Side-chain substitutions in a nanobody designed against a phage head-tail adaptor

The target is a phage head-tail adaptor from Lacticaseibacillus, or possibly one domain of it.

Target sequence: MNDWSEDVTLVDSVIVPDEYGNQVPTETHRVVQASKREIAMNEFYTAAQAGIRPAVELIIHTFEYEGEQVMIYKGQRYSLIRTYQRNDDELEIYLEQKVSDDGN

Starting nanobody, numbered sequentially rather than by an antibody scheme: EVQLLESGGGEVQPGGSLRLSCAASGFTFSDYWMSWYRQAPGKQREWVSTIKTDGRTYYAESVKGRFTISRDNAKNTLYLQMSSLRAEDTAVYYCASGGYQGRPVPGDPRVYWGQGTLVTVKP

Folding the sequences together gives this model.
Amino acid sequence: MNDWSEDVTLVDSVIVPDEYGNQVPTETHRVVQASKREIAMNEFYTAAQAGIRPAVELIIHTFEYEGEQVMIYKGQRYSLIRTYQRNDDELEIYLEQKVSDDGN
Amino acid sequence: EVQLLESGGGEVQPGGSLRLSCAASGFTFSDYWMSWYRQAPGKQREWVSTIKTDGRTYYAESVKGRFTISRDNAKNTLYLQMSSLRAEDTAVYYCASGGYQGRPVPGDPRVYWGQGTLVTVKP
Repeated sequence: MNDWSEDVTLVDSVIVPDEYGNQVPTETHRVVQASKREIAMNEFYTAAQAGIRPAVELIIHTFEYEGEQVMIYKGQRYSLIRTYQRNDDELEIYLEQKVSDDGN
Repeated sequence: EVQLLESGGGEVQPGGSLRLSCAASGFTFSDYWMSWYRQAPGKQREWVSTIKTDGRTYYAESVKGRFTISRDNAKNTLYLQMSSLRAEDTAVYYCASGGYQGRPVPGDPRVYWGQGTLVTVKP
């Protein structure tokens, strides 16, 4: 169901010089349109056994992905697990949210 | 205050042409990728076309060869030239921004949407 009703932020890191010339990592954010797909229950249990929070699958436009490995979706940070190009226009991205070891 | 205002919609016979415009304000237009989406009655919104800040263009397969996206950064305006229109192209067409900021990023970009303009291709 591709309705492009979701927003996802692609997160990257670039190195920029500070006022003294030191090279400092800086996050960059780029918000793109996405469509959401539901994760099946068996995938949820498998991820929990591996210490991985329930995964989110989104569809973004293929040409918008530039190699980012971190995404923000609905205010939560996710690691990119994999991509799958469905066609020239659509890229599936599989996101996970790690289980915190202390839960703070 | 960000605004995206579409215009140029209307009724047209099959095989006809229309040019849609989207006037943008409230952000630095030349720094954003711009897109057209459309939604037919009772259907999901679908992507039509995108133009990047460097001028590269992308089209949905259903409109390749018939539609041309372009932009005029001096006028803060996005265009969609539609040709060889078919009944299946009947929809509300939406202008949308993609959030892209140069490096380094001073803040979070936002996705913005217009209110839409109706295109009706008569049966």

All structures and outcomes described here are computational predictions, and none has been measured in an experiment.

1. The first design makes Y58R in CDR2 of the starting nanobody, where Tyr58 rests against the target's Phe63. Predicted binding is much weaker, and the complex cannot be modelled with confidence. Arginine's flexible, charged side chain is probably a poor replacement for a ring lying against another ring. The starting sequence remains the parent, meaning the best design so far, on which the next substitution is made.

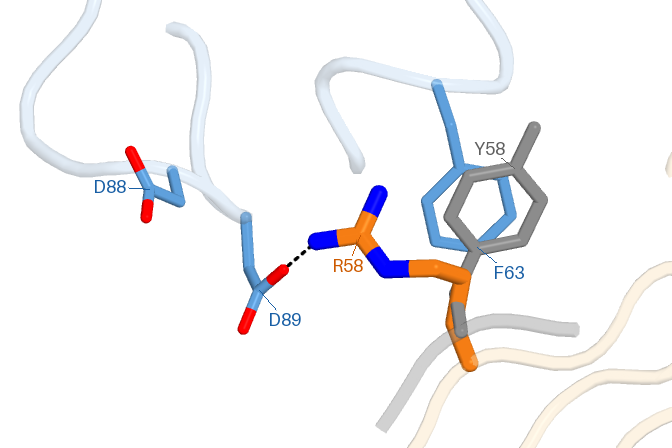
Y58R near the target's Phe63, Asp88 and Asp89, with the old side chain gray, the new one orange and target residues blue. These views use one predicted model apiece and draw its polar contacts as dashes; a bond that most other predictions lack is treated as absent in the text.

2. G99E places an acidic side chain in CDR3, where Gly99 shares a main-chain hydrogen bond with the target's Val31. The substitution is expected to hurt considerably, and no reliable binding geometry emerges. Pairing of this kind draws two backbones close together and may leave no room for a side chain.

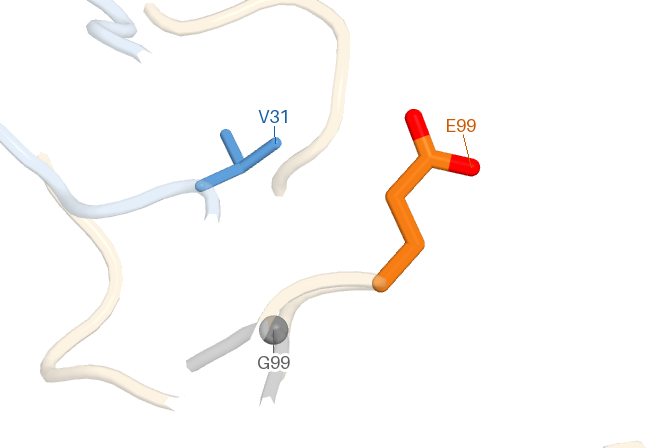
G99E overlaid on the parent's pose, beside the target's Val31.

3. In CDR2, T50D changes a threonine that touches the target's Phe63. The predicted effect is strongly negative, and the nanobody's placement becomes uncertain. A likely cause is the cost of stripping water from a carboxylate next to a phenyl ring, which offers it no polar partner.

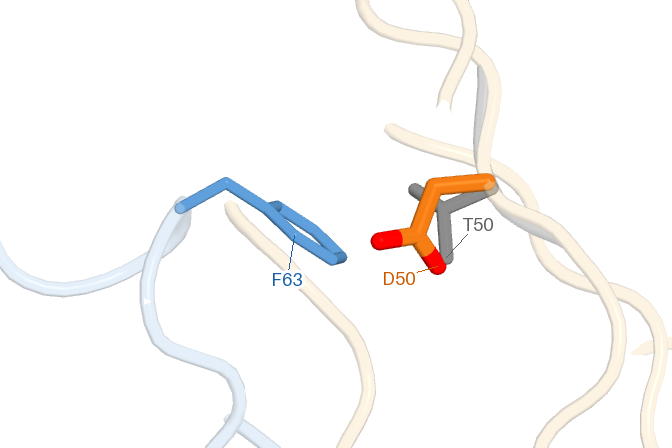
T50D superimposed on the parent's pose, with the target's Phe63.

4. Y58N exchanges the tyrosine lying against the target's Phe63 for a short amide. This design is far inferior by the score and has no trustworthy bound structure. Since asparagine is neutral, the loss of the ring seems a better common explanation for this result and Y58R than charge does.

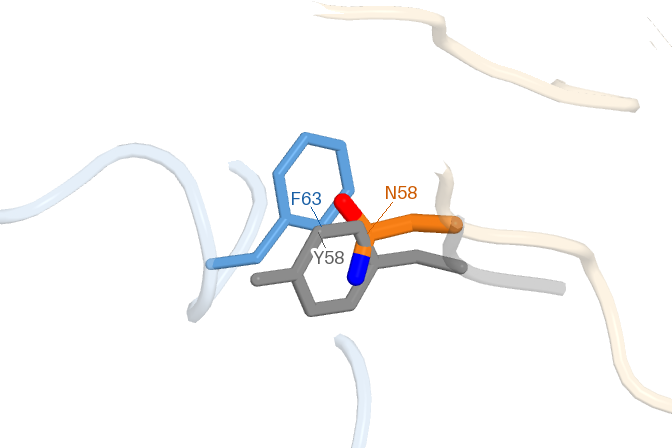
Y58N next to the target's Phe63.

5. K52S shortens a CDR2 lysine that both lies along the target's Phe63 and hydrogen-bonds to its backbone. The substitution is predicted to weaken binding greatly, leaving the new contacts unresolved. Serine can also donate a hydrogen bond, but it presumably lacks the reach for either of lysine's roles.

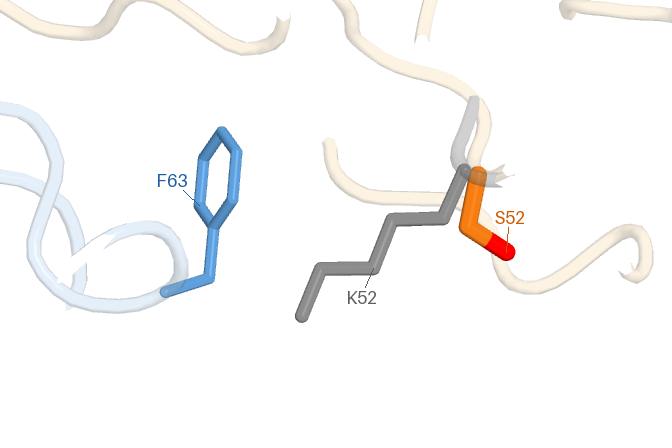
K52S laid over the parent's pose at the target's Phe63.

6. T50L puts a larger, wholly nonpolar residue in place of the threonine adjoining the target's Phe63. Predicted binding is far weaker, with no dependable model of the complex. Leucine ordinarily suits an aromatic neighbour, so the result suggests that space here is limited.

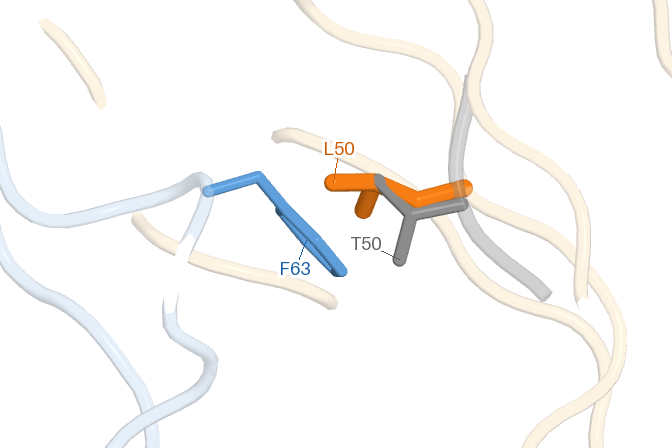
T50L beside the target's Phe63.

7. V111W enlarges a CDR3 valine that contacts the target's Asp7, Val31, Val32 and Gln33. Predicted binding is stronger, and this design becomes the parent. Trp111 covers Val31 through Gln33 but no longer meets Asp7. Three hydrogen bonds to the target also disappear: Tyr37 to His61, the Ser97 backbone to Gln33, and Gly99 to Val31. The broad indole lying over the strand apparently outweighs these losses.

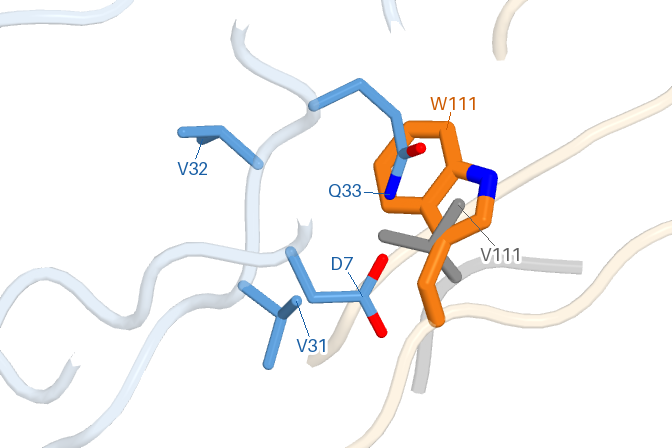
V111W among the target's Asp7, Val31, Val32 and Gln33.

8. G98Y adds a phenol ring to CDR3 at Gly98, which in the current parent pairs with the backbone of the target's Val31. The substitution is expected to help and is carried forward. Tyr98 sits against the target's Val32 and Glu64 and hydrogen-bonds to the latter. Along the loop, Gly99 regains its bond to Val31, Gln101 trades contact with the target's Arg30 for backbone pairing with His29, and Arg103 reaches the target's Thr26. The tyrosine may both fill a gap and hold CDR3 in register with the strand.

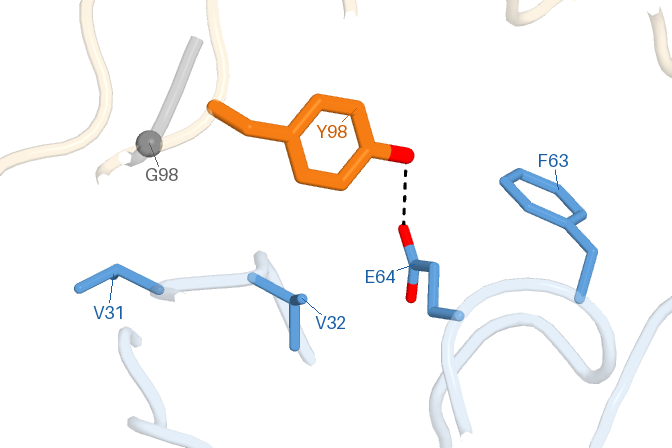
G98Y with the target's Val31, Val32, Phe63 and Glu64.

9. Y58R is now made in the parent carrying Trp111 and Tyr98, where Tyr58 still meets the target's Phe63. Once more the predicted effect is strongly negative, and no credible complex results. The changes in CDR3 evidently do not make this CDR2 ring dispensable.

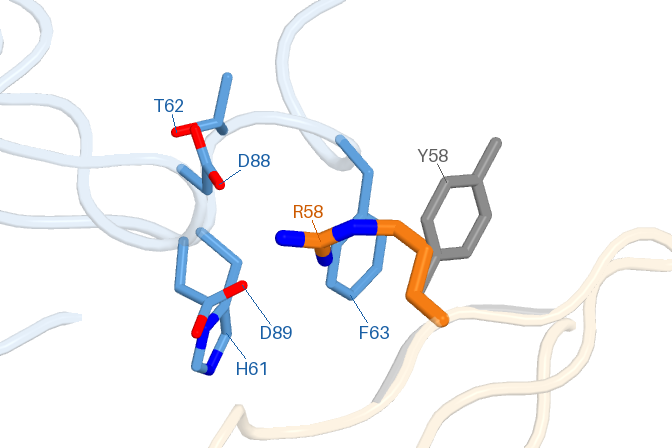
Y58R overlaid on the parent's pose, near the target's His61, Thr62, Phe63, Asp88 and Asp89.

10. G99A adds a methyl group to the glycine whose backbone pairs with the target's Val31. The design is much inferior by the score, and its binding mode is undetermined. With alanine as well as glutamate disfavored, the position probably needs either glycine's lack of bulk or a backbone conformation that other residues adopt poorly.

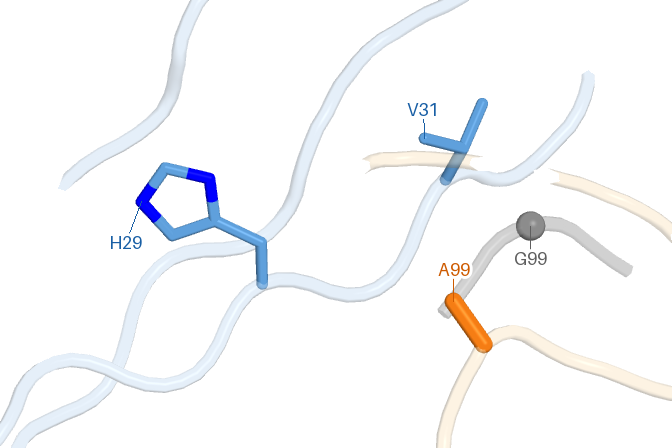
G99A opposite the target's His29 and Val31.

11. Y58I replaces the tyrosine on the target's Phe63 with a branched hydrocarbon. This is predicted to weaken binding sharply, and the interface can no longer be reliably described. Hydrophobicity alone seems insufficient, perhaps because isoleucine has no flat face to present.

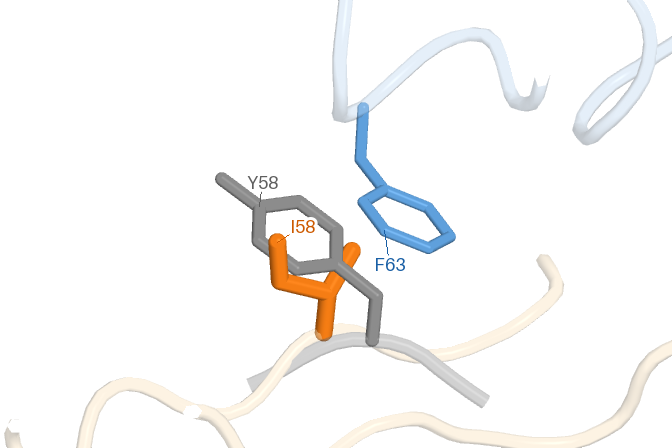
Y58I alongside the target's Phe63.

12. T50A trims the threonine touching the target's Phe63 to a methyl group. The predicted effect is positive, and the design takes over as parent. Ala50 keeps the contact with Phe63, while the framework's Tyr37 now leans on the target's His61. A small nonpolar residue plausibly lets the two surfaces settle together, which would also explain why bulkier leucine and charged aspartate fare badly.

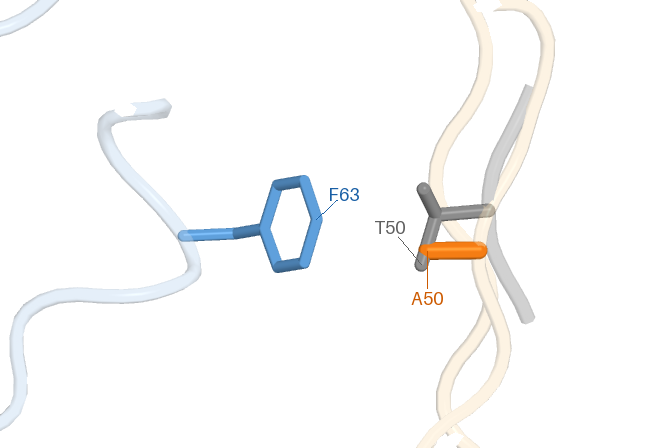
T50A next to the target's Phe63.

13. W111Y substitutes a phenol for the indole spanning the target's Val31, Val32 and Gln33. Predicted binding is much weaker, and no convincing bound arrangement is found. An aromatic ring as such does not appear to be enough, and tryptophan's larger surface may be what counts.

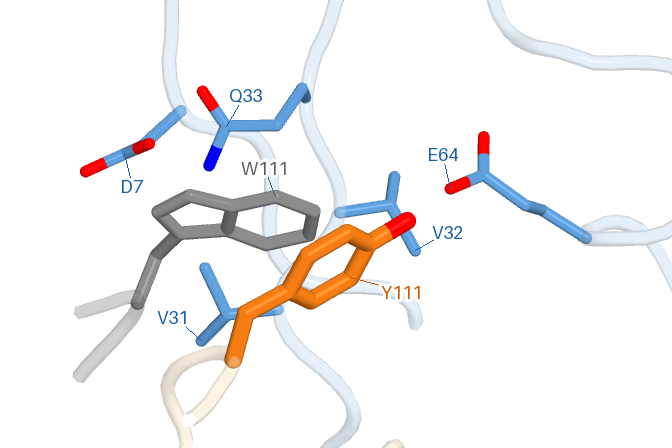
W111Y with the target's Asp7, Val31, Val32, Gln33 and Glu64.

14. W111H puts an imidazole in place of the same tryptophan, over the target's Val31 to Gln33. The substitution is expected to hurt badly, and its contacts cannot be assigned. Smaller and more polar than tryptophan, histidine is probably a poor cover for the two valines.

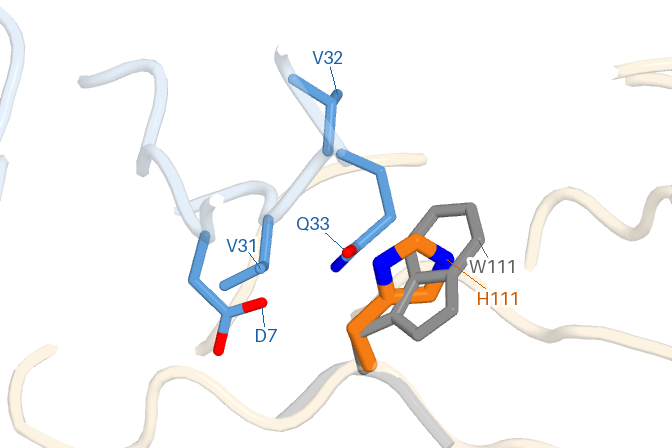
W111H superimposed on the parent's pose, near the target's Asp7 and Val31 to Gln33.

15. G102H introduces a side chain at a CDR3 glycine that only grazes the target's Glu27 and Thr28. Predicted binding is essentially unchanged, so the parent is retained. His102 rests on Thr28, and the binder's Pro109 gains contact with the target's His29 and Val31. These added contacts bring no evident benefit, possibly because they are peripheral.

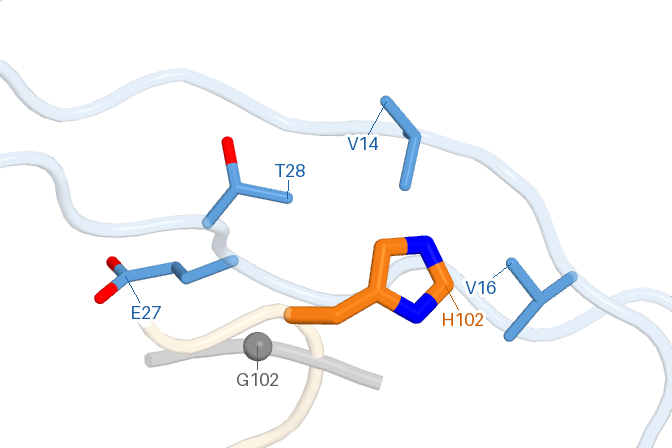
G102H near the target's Val14, Val16, Glu27 and Thr28.

16. Q101D alters the CDR3 glutamine whose main chain bonds to that of the target's His29. The design is about level with the parent by the score and is not kept. Asp101 preserves the pairing, lies against His29 and adds hydrogen bonds to its backbone and side chain, while the binder's Pro109 meets the target's Val31. The cost of desolvating aspartate may cancel what the new bonds provide.

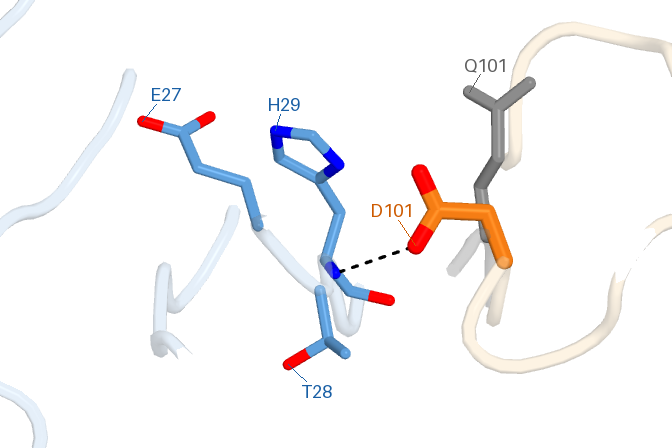
Q101D facing the target's Glu27, Thr28 and His29.

17. Y58L sets leucine where tyrosine contacts the target's Phe63. The predicted effect is large and negative, with the nanobody's position left in doubt. Leucine branches farther from the backbone than isoleucine yet is also disfavored, which again points to the missing phenol ring.

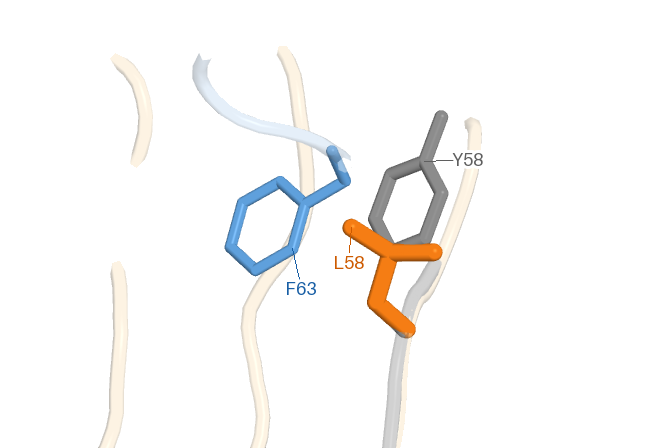
Y58L laid over the parent's pose, with the target's Phe63.

18. W111I exchanges the tryptophan on the target's Val31, Val32 and Gln33 for an aliphatic residue. Binding is predicted to weaken markedly, although Ile111 touches the same residues. Elsewhere, the binder's Tyr37 leaves the target's Trp4 and His61, and its Gln44 leaves Met1. The binder's Arg45 gains a hydrogen bond to the target's Gln33, and the binder's Lys64 a salt bridge to Asp88. This pattern suggests that the nanobody shifts, and that the new polar contacts do not repay the lost packing.

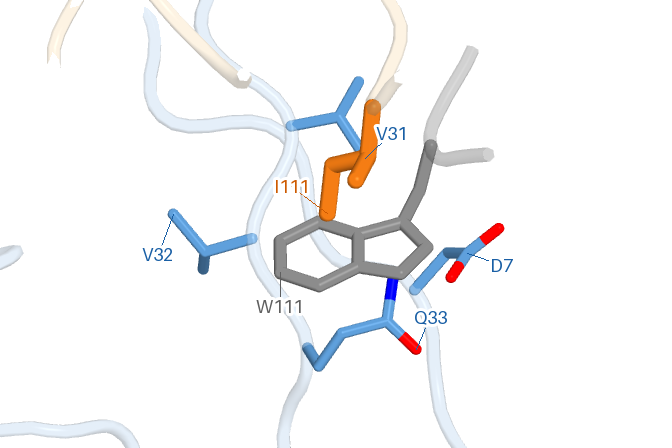
W111I among the target's Asp7, Val31, Val32 and Gln33.

19. Y100T replaces a CDR3 tyrosine lying against the target's Arg30. The predicted effect is roughly neutral, and the parent stands. Thr100 makes only glancing contact with the target's His29 and Arg30, so the ring at this position probably contributes little.

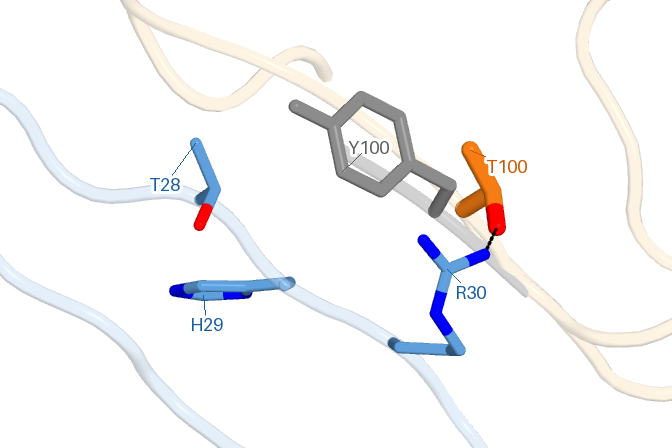
Y100T beside the target's Thr28, His29 and Arg30.

The best of the series is design 12, which combines V111W, G98Y and T50A. Its predicted binding is far stronger than that of the starting nanobody, and its interface is modelled with confidence.

Final sequence: EVQLLESGGGEVQPGGSLRLSCAASGFTFSDYWMSWYRQAPGKQREWVSAIKTDGRTYYAESVKGRFTISRDNAKNTLYLQMSSLRAEDTAVYYCASYGYQGRPVPGDPRWYWGQGTLVTVKP

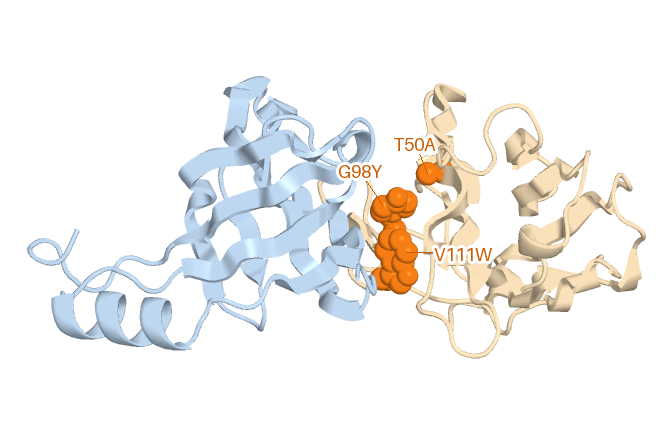
The whole final complex, with the target pale blue, the binder pale orange and the substituted side chains Ala50, Tyr98 and Trp111 as orange spheres.

The predictions favor a binder that engages two neighbouring features of this target. One is the helical Phe63, which the binder surrounds with Trp47, Ala50, Lys52, Tyr58 and Tyr98. Position 58 prefers tyrosine to every charged, amide or aliphatic replacement tried, although other aromatics are untested. Position 50 does best small and uncharged. Position 52 favors lysine over serine, probably for its reach to the Phe63 backbone, and in the final model it also joins the binder's Arg56 in salt bridges to the target's Glu66.

The other feature is the target's strand from His29 to Gln33, along which CDR3 runs. Here the predictions favor glycine at binder position 99 for backbone pairing, tryptophan at 111 for broad coverage, and tyrosine at 98 to link the target's Val32 and Glu64. Positions 100 to 102 each tolerate the one substitution tried, and extra contacts there bring no predicted gain. The changes to avoid, on this computed evidence, are removing the ring at 58, shortening Lys52, adding bulk or negative charge at 50, giving position 99 a side chain, and shrinking Trp111.